A phenylalanine sits among leucines on a helical face of the target, a response regulator from a Candidatus Rokubacteria bacterium, forming a greasy patch with charged residues around its rim. All structures here are computed, and every statement about binding comes from a predicted rating of the interface, not from a measurement.

Target sequence: MSQRILIVEPEPHAREGLRAILAGVGHEVVVAADIPGGFEHLTARPFDVLLLDADLSRREVVLSVLDLLRLARMRDGRASGVLLTSSAEDLPNDLASEGVVAVLERPVELARLRQALETAGARSARAGKARPSGSRSGEREERRTTG

Starting binder: MTKKERQIALLKRFMPFAPYVRDQNLKAVREKYKGSLDSPAGKKAVKNVYEDYKDNVDFLQELYEEAMAQ

Predicted complex (target, then binder):
Amino acid sequence: MSQRILIVEPEPHAREGLRAILAGVGHEVVVAADIPGGFEHLTARPFDVLLLDADLSRREVVLSVLDLLRLARMRDGRASGVLLTSSAEDLPNDLASEGVVAVLERPVELARLRQALETAGARSARAGKARPSGSRSGEREERRTTG
Amino acid sequence: MTKKERQIALLKRFMPFAPYVRDQNLKAVREKYKGSLDSPAGKKAVKNVYEDYKDNVDFLQELYEEAMAQ
């Protein structure tokens, strides 16, 4: 139903349009214009879906939007990626193993975006509920709330 | 590469982002509070940037320790 969505999209009109549409249907939406901004949001909270401009990855030499997804999934394996691109043929193979549930070529059709989010929600539900026993998130949250 | 090696390589790519994000946020705070950085609101905004920086470093450090323990 309602999902926590991080959108990483450098074009301000596209970013705000996606934010408004997804928030309008009831999702919790956070946006970033670049990979450092996305990183900041990822350290602050978990997300169910990362909606990522894959064309941004071609501009970043050190990090890609897939690296943001990998980081999100390192903490929470239930996180899913949806990639937006001008040309899907330029993307690497085997994106499913990285947690990408959909690749949407521009112009993005709302029906396809909705379907991608439904697929992400179904995967998250099947992936389970509790993190493995090695998690330290509870202790970290306790320290962050003191003061 | 093993899962552990991939995770460590990923974290090393993110390590420089904590101070980079801190500096980017400080620049934004200085622009927003130009002329009023010493105000209570300006001082709080600066403090929040450094607190977020510490949280970002702690986040990466915890993931690194978990990966090393695999």

The binder meets this patch, around target Phe39, with two helices. The starting design is the first baseline, and changes carry forward only when a candidate outranks the baseline.

Candidate 1 is p.Asp52Gly + p.Asp55Glu, in the binder's second helix. Asp52 lies near the like charge of target Glu40, and Asp55 grazes target Arg140. Predicted affinity is about the same, so the baseline stays. Neither new residue holds a contact, and removing the possible repulsion brings no evident gain.

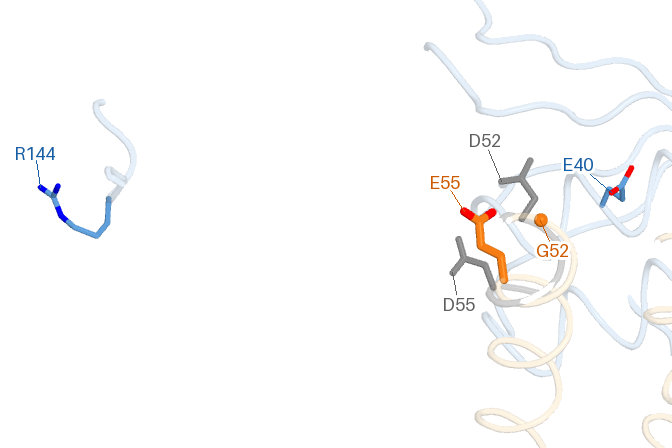
Changes p.Asp52Gly + p.Asp55Glu near target Glu40 and Arg144, with old side chains gray, new ones orange and target residues blue. Here and below, any dashes link polar atoms that lie close in one sampled model; the text goes by what most predictions agree on, which may be fewer bonds.

Candidate 2 is p.Gln7Tyr + p.Leu10Arg, in the first helix. Gln7 rests on target Met74, and Leu10 on target Asp67, Arg70 and Leu71. The pair is expected to reduce affinity sharply. No reliable binding arrangement emerges; arginine beside target Arg70 may replace packing with repulsion.

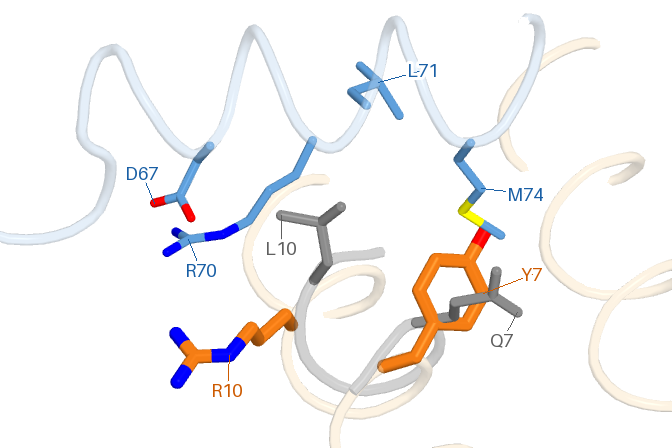
Changes p.Gln7Tyr + p.Leu10Arg with target Asp67, Arg70, Leu71 and Met74.

Candidate 3 is p.Phe14Leu + p.Val21Met, also in the first helix. Phe14 nestles among target Phe39, Leu63, Asp67, Leu68 and Leu71, while Val21 meets target Pro36 and Glu40. This is expected to hurt greatly. Met21 keeps valine's partners, but Leu14 reaches only target Leu63 and Leu71. Neighboring contacts shift, and binder Asn56 loses its hydrogen bond to target Thr43, suggesting a wider disturbance.

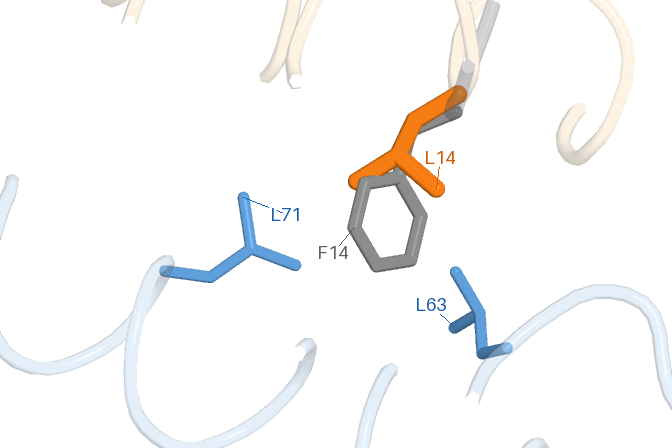
Change p.Phe14Leu beside target Leu63 and Leu71.

Candidate 4, p.Gln7Arg + p.Glu65Pro, alters a neighbor of target Met74 and a second-helix residue with no lasting contact. A large drop in affinity is expected. The binder's placement becomes uncertain. Proline may disrupt the helix, though its effect cannot be separated from arginine's.

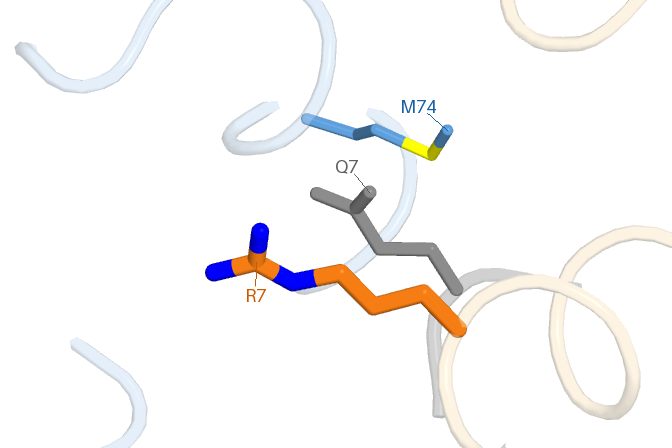
Change p.Gln7Arg beside target Met74.

Candidate 5 is p.Leu11Thr + p.Glu65Asp. Leu11 leans on target Met74, while Glu65 has no steady partner. The changes are expected to hurt badly. Neither new residue engages the target, although binder Leu10 picks up target Met74. Lost hydrophobic cover and two poorer helix formers could both contribute.

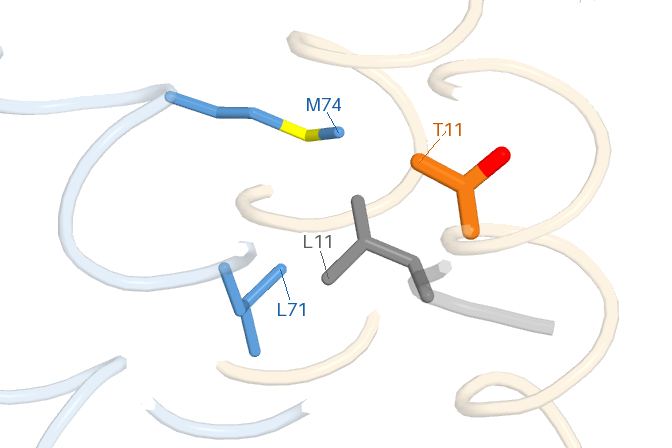
Change p.Leu11Thr near target Leu71 and Met74.

Candidate 6 is p.Phe14Leu + p.Ala18Leu. Phe14 fills the middle of the patch, and Ala18, a turn away, just brushes target Phe39. Predicted affinity falls steeply. Both leucines contact target Phe39, but position 14 gives up target Asp67 and Leu68. Binder Phe59 and Leu60 also lose target Leu71 and Phe39, respectively, so the second helix may sit less snugly.

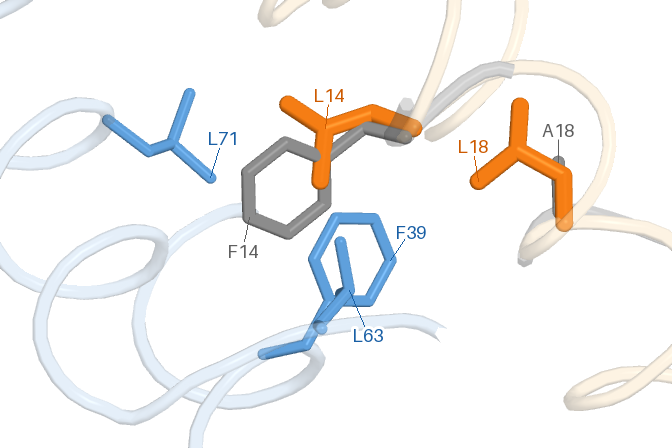
Changes p.Phe14Leu + p.Ala18Leu with target Phe39, Leu63 and Leu71.

Candidate 7 is p.Val21Tyr + p.Glu66Trp. Val21 sits against target Pro36 and Glu40; Glu66 makes no stable contact. The pair is expected to reduce affinity greatly. The complex cannot be modelled with confidence, perhaps because tyrosine is too bulky for valine's place.

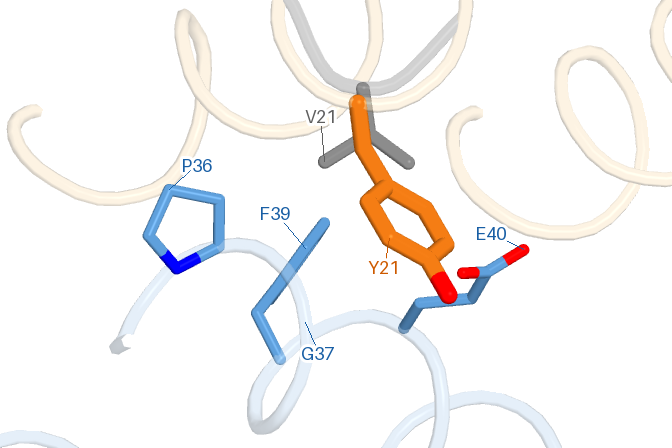
Change p.Val21Tyr with target Pro36, Gly37, Phe39 and Glu40.

Candidate 8 is p.Gln7Asn + p.Phe17Pro. Gln7 touches target Met74, and Phe17 covers target Ile35, Pro36, Phe39 and Leu63. This is expected to hurt severely. No dependable placement results. Proline, lacking a backbone hydrogen bond donor, plausibly distorts the main contact helix.

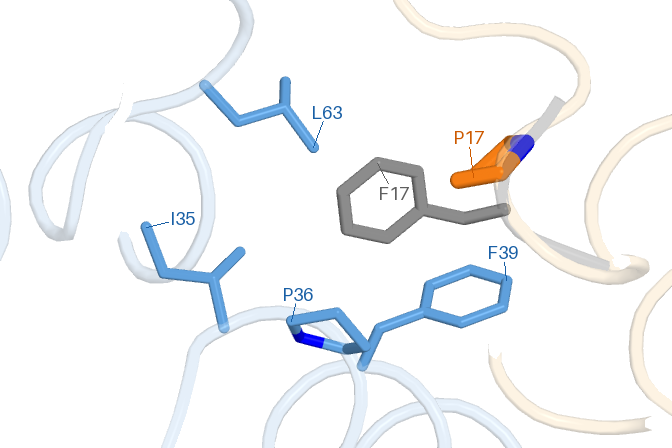
Change p.Phe17Pro with target Ile35, Pro36, Phe39 and Leu63.

Candidate 9, p.Phe14Gln + p.Val21Ile, replaces the ring among the target's leucines and the valine on target Pro36 and Glu40. Much weaker binding is predicted. The binder finds no convincing position, possibly because burying a polar amide in the greasy center is costly.

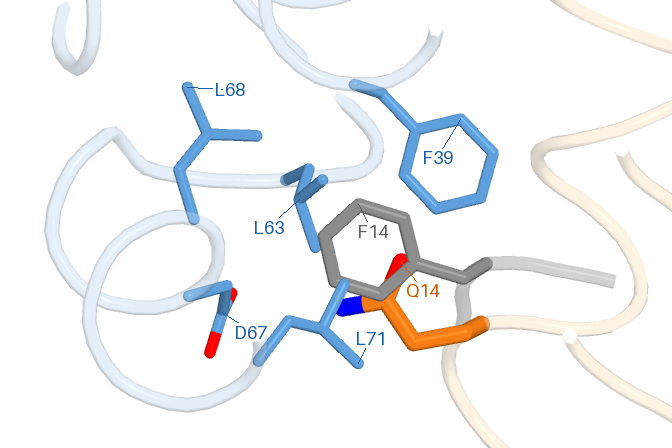
Change p.Phe14Gln among target Phe39, Leu63, Leu68 and Leu71.

Candidate 10 is p.Phe14Leu + p.Glu62Ser, altering the central ring and a second-helix glutamate that skims target Arg136. It is expected to reduce affinity. Leu14 retains target Phe39, Leu63 and Leu71, and Ser62 has no steady partner. Binder Leu10 slips off target Leu71 and binder Arg13 off target Leu63, suggesting looser packing along the first helix.

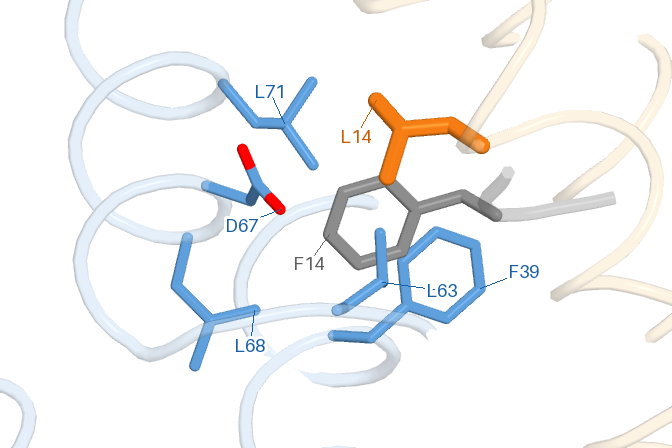
Change p.Phe14Leu among target Phe39, Leu63, Asp67, Leu68 and Leu71.

Candidate 11 is p.Asn56Asp + p.Ala67Val, in the second helix. Asn56 lies against target Phe39 and hydrogen bonds to target Thr43; Ala67 grazes target Met74. Affinity is expected to stay about level, and neither change is kept. Asp56 preserves those contacts and adds a salt bridge to target Arg140, which repulsion from target Glu40 may cancel. Val67 remains peripheral.

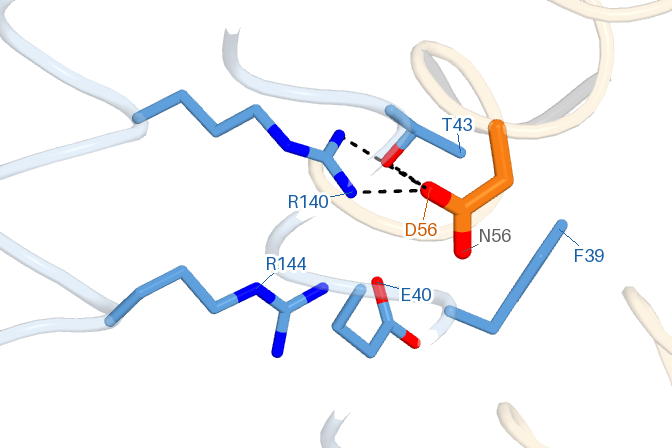
Change p.Asn56Asp with target Phe39, Glu40, Thr43 and Arg140.

Candidate 12 is p.Gln24Arg + p.Phe59Leu. On the first helix, Gln24 scarcely reaches target Asp34 and Pro36; on the second, Phe59 rests on target Thr43, Leu71 and Arg75. The pair is expected to enhance affinity and becomes the baseline. Arg24 forms a salt bridge with target Asp34, in a loop at the rim. Leu59 keeps target Thr43 and Arg75, and binder Leu10 gains target Met74. The new charge pair is a plausible cause, though the leucine may contribute.

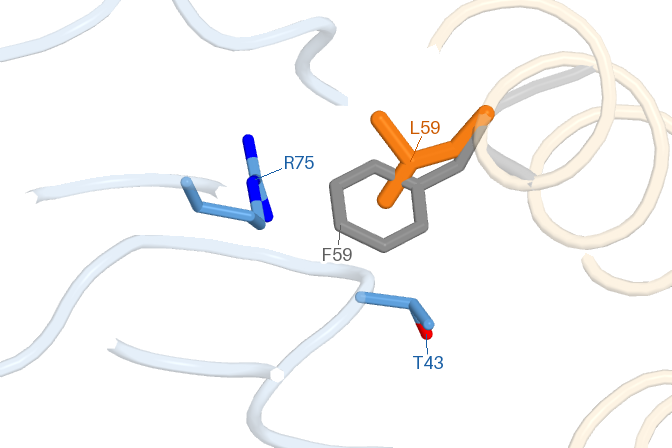
Change p.Phe59Leu beside target Thr43 and Arg75.

Candidate 13 is p.Leu10Ala + p.Arg13Ile. Leu10 now touches target Asp67, Arg70 and Met74, while Arg13 lies on target Leu63 and pairs with target Asp67. The changes are expected to hurt greatly. Ala10 retains only target Arg70, which binder Arg6 also approaches despite their like charges. Ile13 keeps target Leu63 but cannot form the salt bridge, so both packing and electrostatics probably suffer.

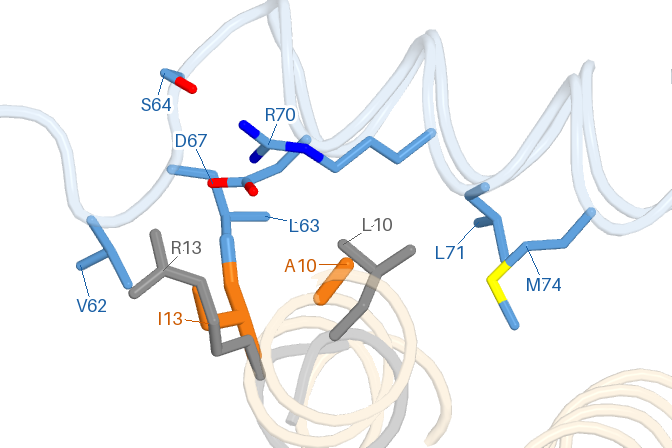
Changes p.Leu10Ala + p.Arg13Ile with target Leu63, Asp67, Arg70 and Met74.

Candidate 14 is p.Phe17Leu + p.Asn56Gln. Phe17 spans target Ile35, Pro36, Phe39, Val61 and Leu63; Asn56 touches target Phe39 and hydrogen bonds to target Thr43. This is expected to help, and both changes join the baseline. Leu17 keeps target Pro36, Phe39 and Leu63, while Gln56 lies against target Phe39 and Thr43 without the hydrogen bond. Binder Ala18 settles onto target Phe39, but binder Asp52 loses salt bridges to target Arg143 and Arg144. A closer fit around the target's ring may outweigh the losses, though the contacts alone do not explain the gain.

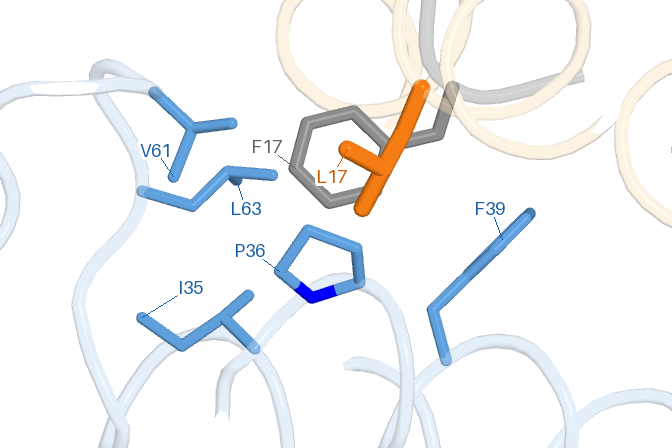
Change p.Phe17Leu with target Ile35, Pro36, Phe39, Val61 and Leu63.

Candidate 15 is p.Glu62Trp + p.Leu63Ala. Glu62 has no steady partner, and the binder's own Leu63 lightly touches target Leu71 and Met74. A large loss of affinity is expected. Trp62 rests on target Arg136, Ala63 grazes target Met74, and binder Asp52 nears target Glu40. These modest shifts explain little; the leucine may support packing between the binder's helices.

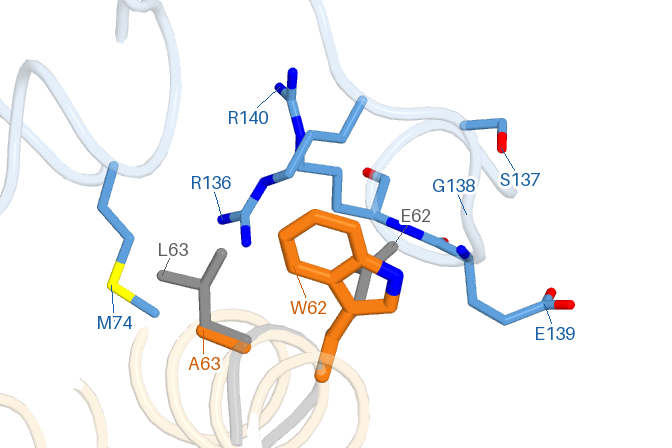
Changes p.Glu62Trp + p.Leu63Ala near target Met74, Arg136 and Arg140.

Candidate 16 is p.Arg24Ser + p.Asp52Val. Arg24 pairs with target Asp34 and lies over target Pro36, while Asp52 brushes target Arg144 and Thr145. This is expected to reduce affinity. Ser24 loses both partners and Val52 only skims target Glu40, although binder Gln56 gains a hydrogen bond to target Thr43. The result fits a useful role for the rim salt bridge without isolating it.

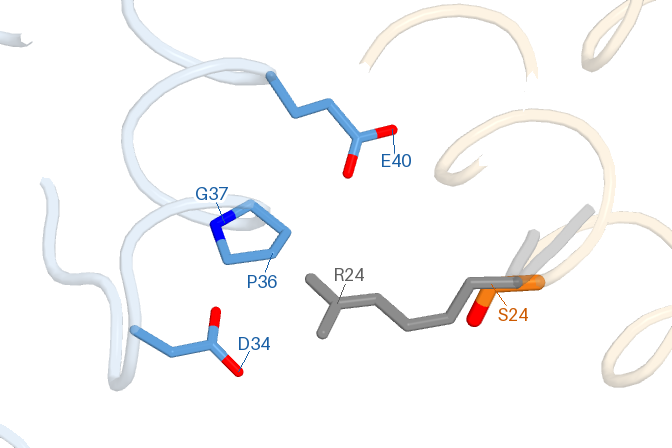
Change p.Arg24Ser near target Asp34 and Pro36.

Candidate 17 repeats p.Phe14Leu + p.Ala18Leu on the current baseline, where Phe14 still fills the center and Ala18 rests on target Phe39. Predicted affinity is essentially unchanged, and the baseline stays. Both leucines make the same contacts as in candidate 6, and binder Gln56 loses target Phe39. The intervening changes, which include smaller residues at binder positions 17 and 59, may make room for a pair that was costly in the starting design.

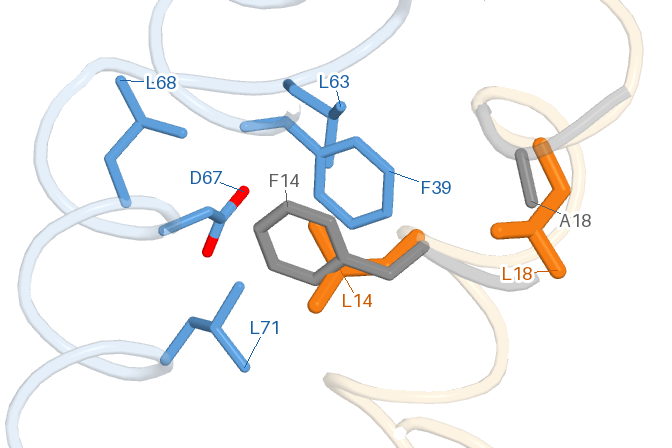
Changes p.Phe14Leu + p.Ala18Leu among target Phe39, Leu63, Leu68 and Leu71.

Candidate 18 is p.Arg13Val + p.Phe14Arg. Arg13 touches target Leu63 and bridges to target Asp67 near target Arg70; Phe14 occupies the hydrophobic center. The pair is expected to hurt severely. No trustworthy complex emerges, probably because a charge enters the greasy patch as the salt bridge disappears.

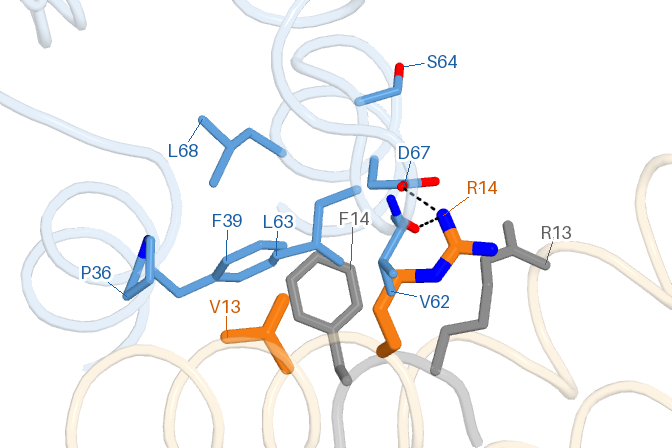
Changes p.Arg13Val + p.Phe14Arg with target Phe39, Leu63, Asp67 and Leu68.

Candidate 19, p.Arg13Ile + p.Phe14Asn, replaces the same partner of target Asp67 and the same central ring. It is expected to reduce affinity sharply. The binder shifts, leaving Ile13 on target Leu63 and Asn14 on target Leu71 alone. A short polar residue likely fills the center poorly, and the charge pair is again lost.

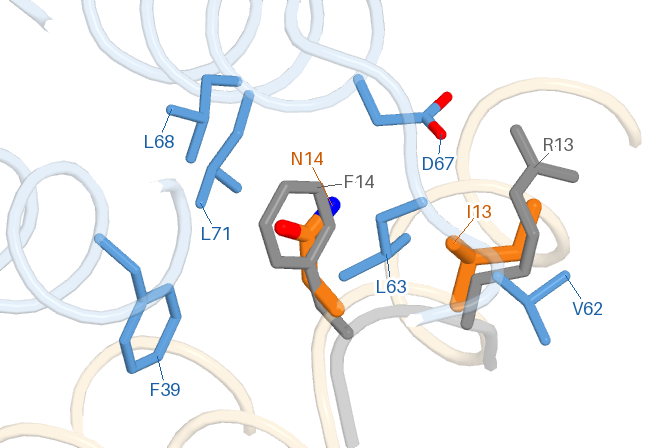
Changes p.Arg13Ile + p.Phe14Asn with target Phe39, Leu63, Asp67 and Leu71.

The best design overall is candidate 14, carrying p.Phe17Leu + p.Gln24Arg + p.Asn56Gln + p.Phe59Leu. Its interface is confidently modelled, and its predicted binding is far better than the starting design's.

Final binder: MTKKERQIALLKRFMPLAPYVRDRNLKAVREKYKGSLDSPAGKKAVKNVYEDYKDQVDLLQELYEEAMAQ

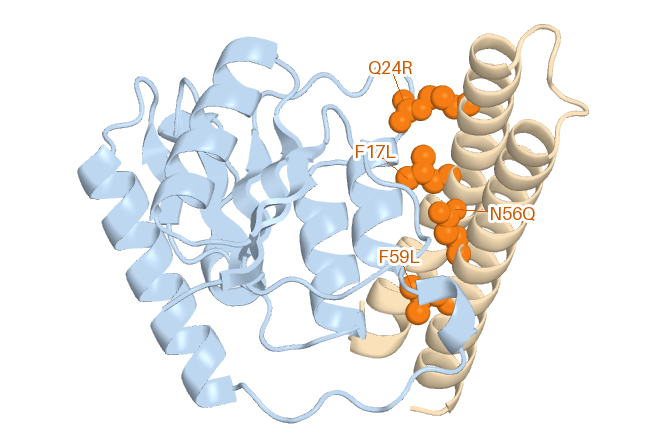
The final complex, with the target pale blue, the binder pale orange and side chains that differ from the start as orange spheres.

The predictions favor a hydrophobic stripe on the binder's first helix. Phe14, Leu17 and Ala18 gather around target Phe39, Leu10 and Leu11 cover the stretch from target Asp67 to Met74, and Val21 meets target Pro36. Position 14 appears to need a sizeable nonpolar side chain: phenylalanine is the safest, with leucine tolerated only alongside Leu18 in the improved design. On the second helix, Gln56, Leu59 and Leu60 supply medium-sized side chains against target Phe39, Thr43 and Arg75.

At the rim, the favored design offers complementary partners: binder Arg13, Arg24 and Asp55 form salt bridges with target Asp67, Asp34 and Arg140, respectively, and binder Asn25 hydrogen bonds to target Glu40. Because the changes come in pairs, individual effects remain inferences, but the predictions argue against polar or charged residues at binder position 14, prolines in either helix, bulkier residues at 21, and trimming the leucines at 10, 11 and 63.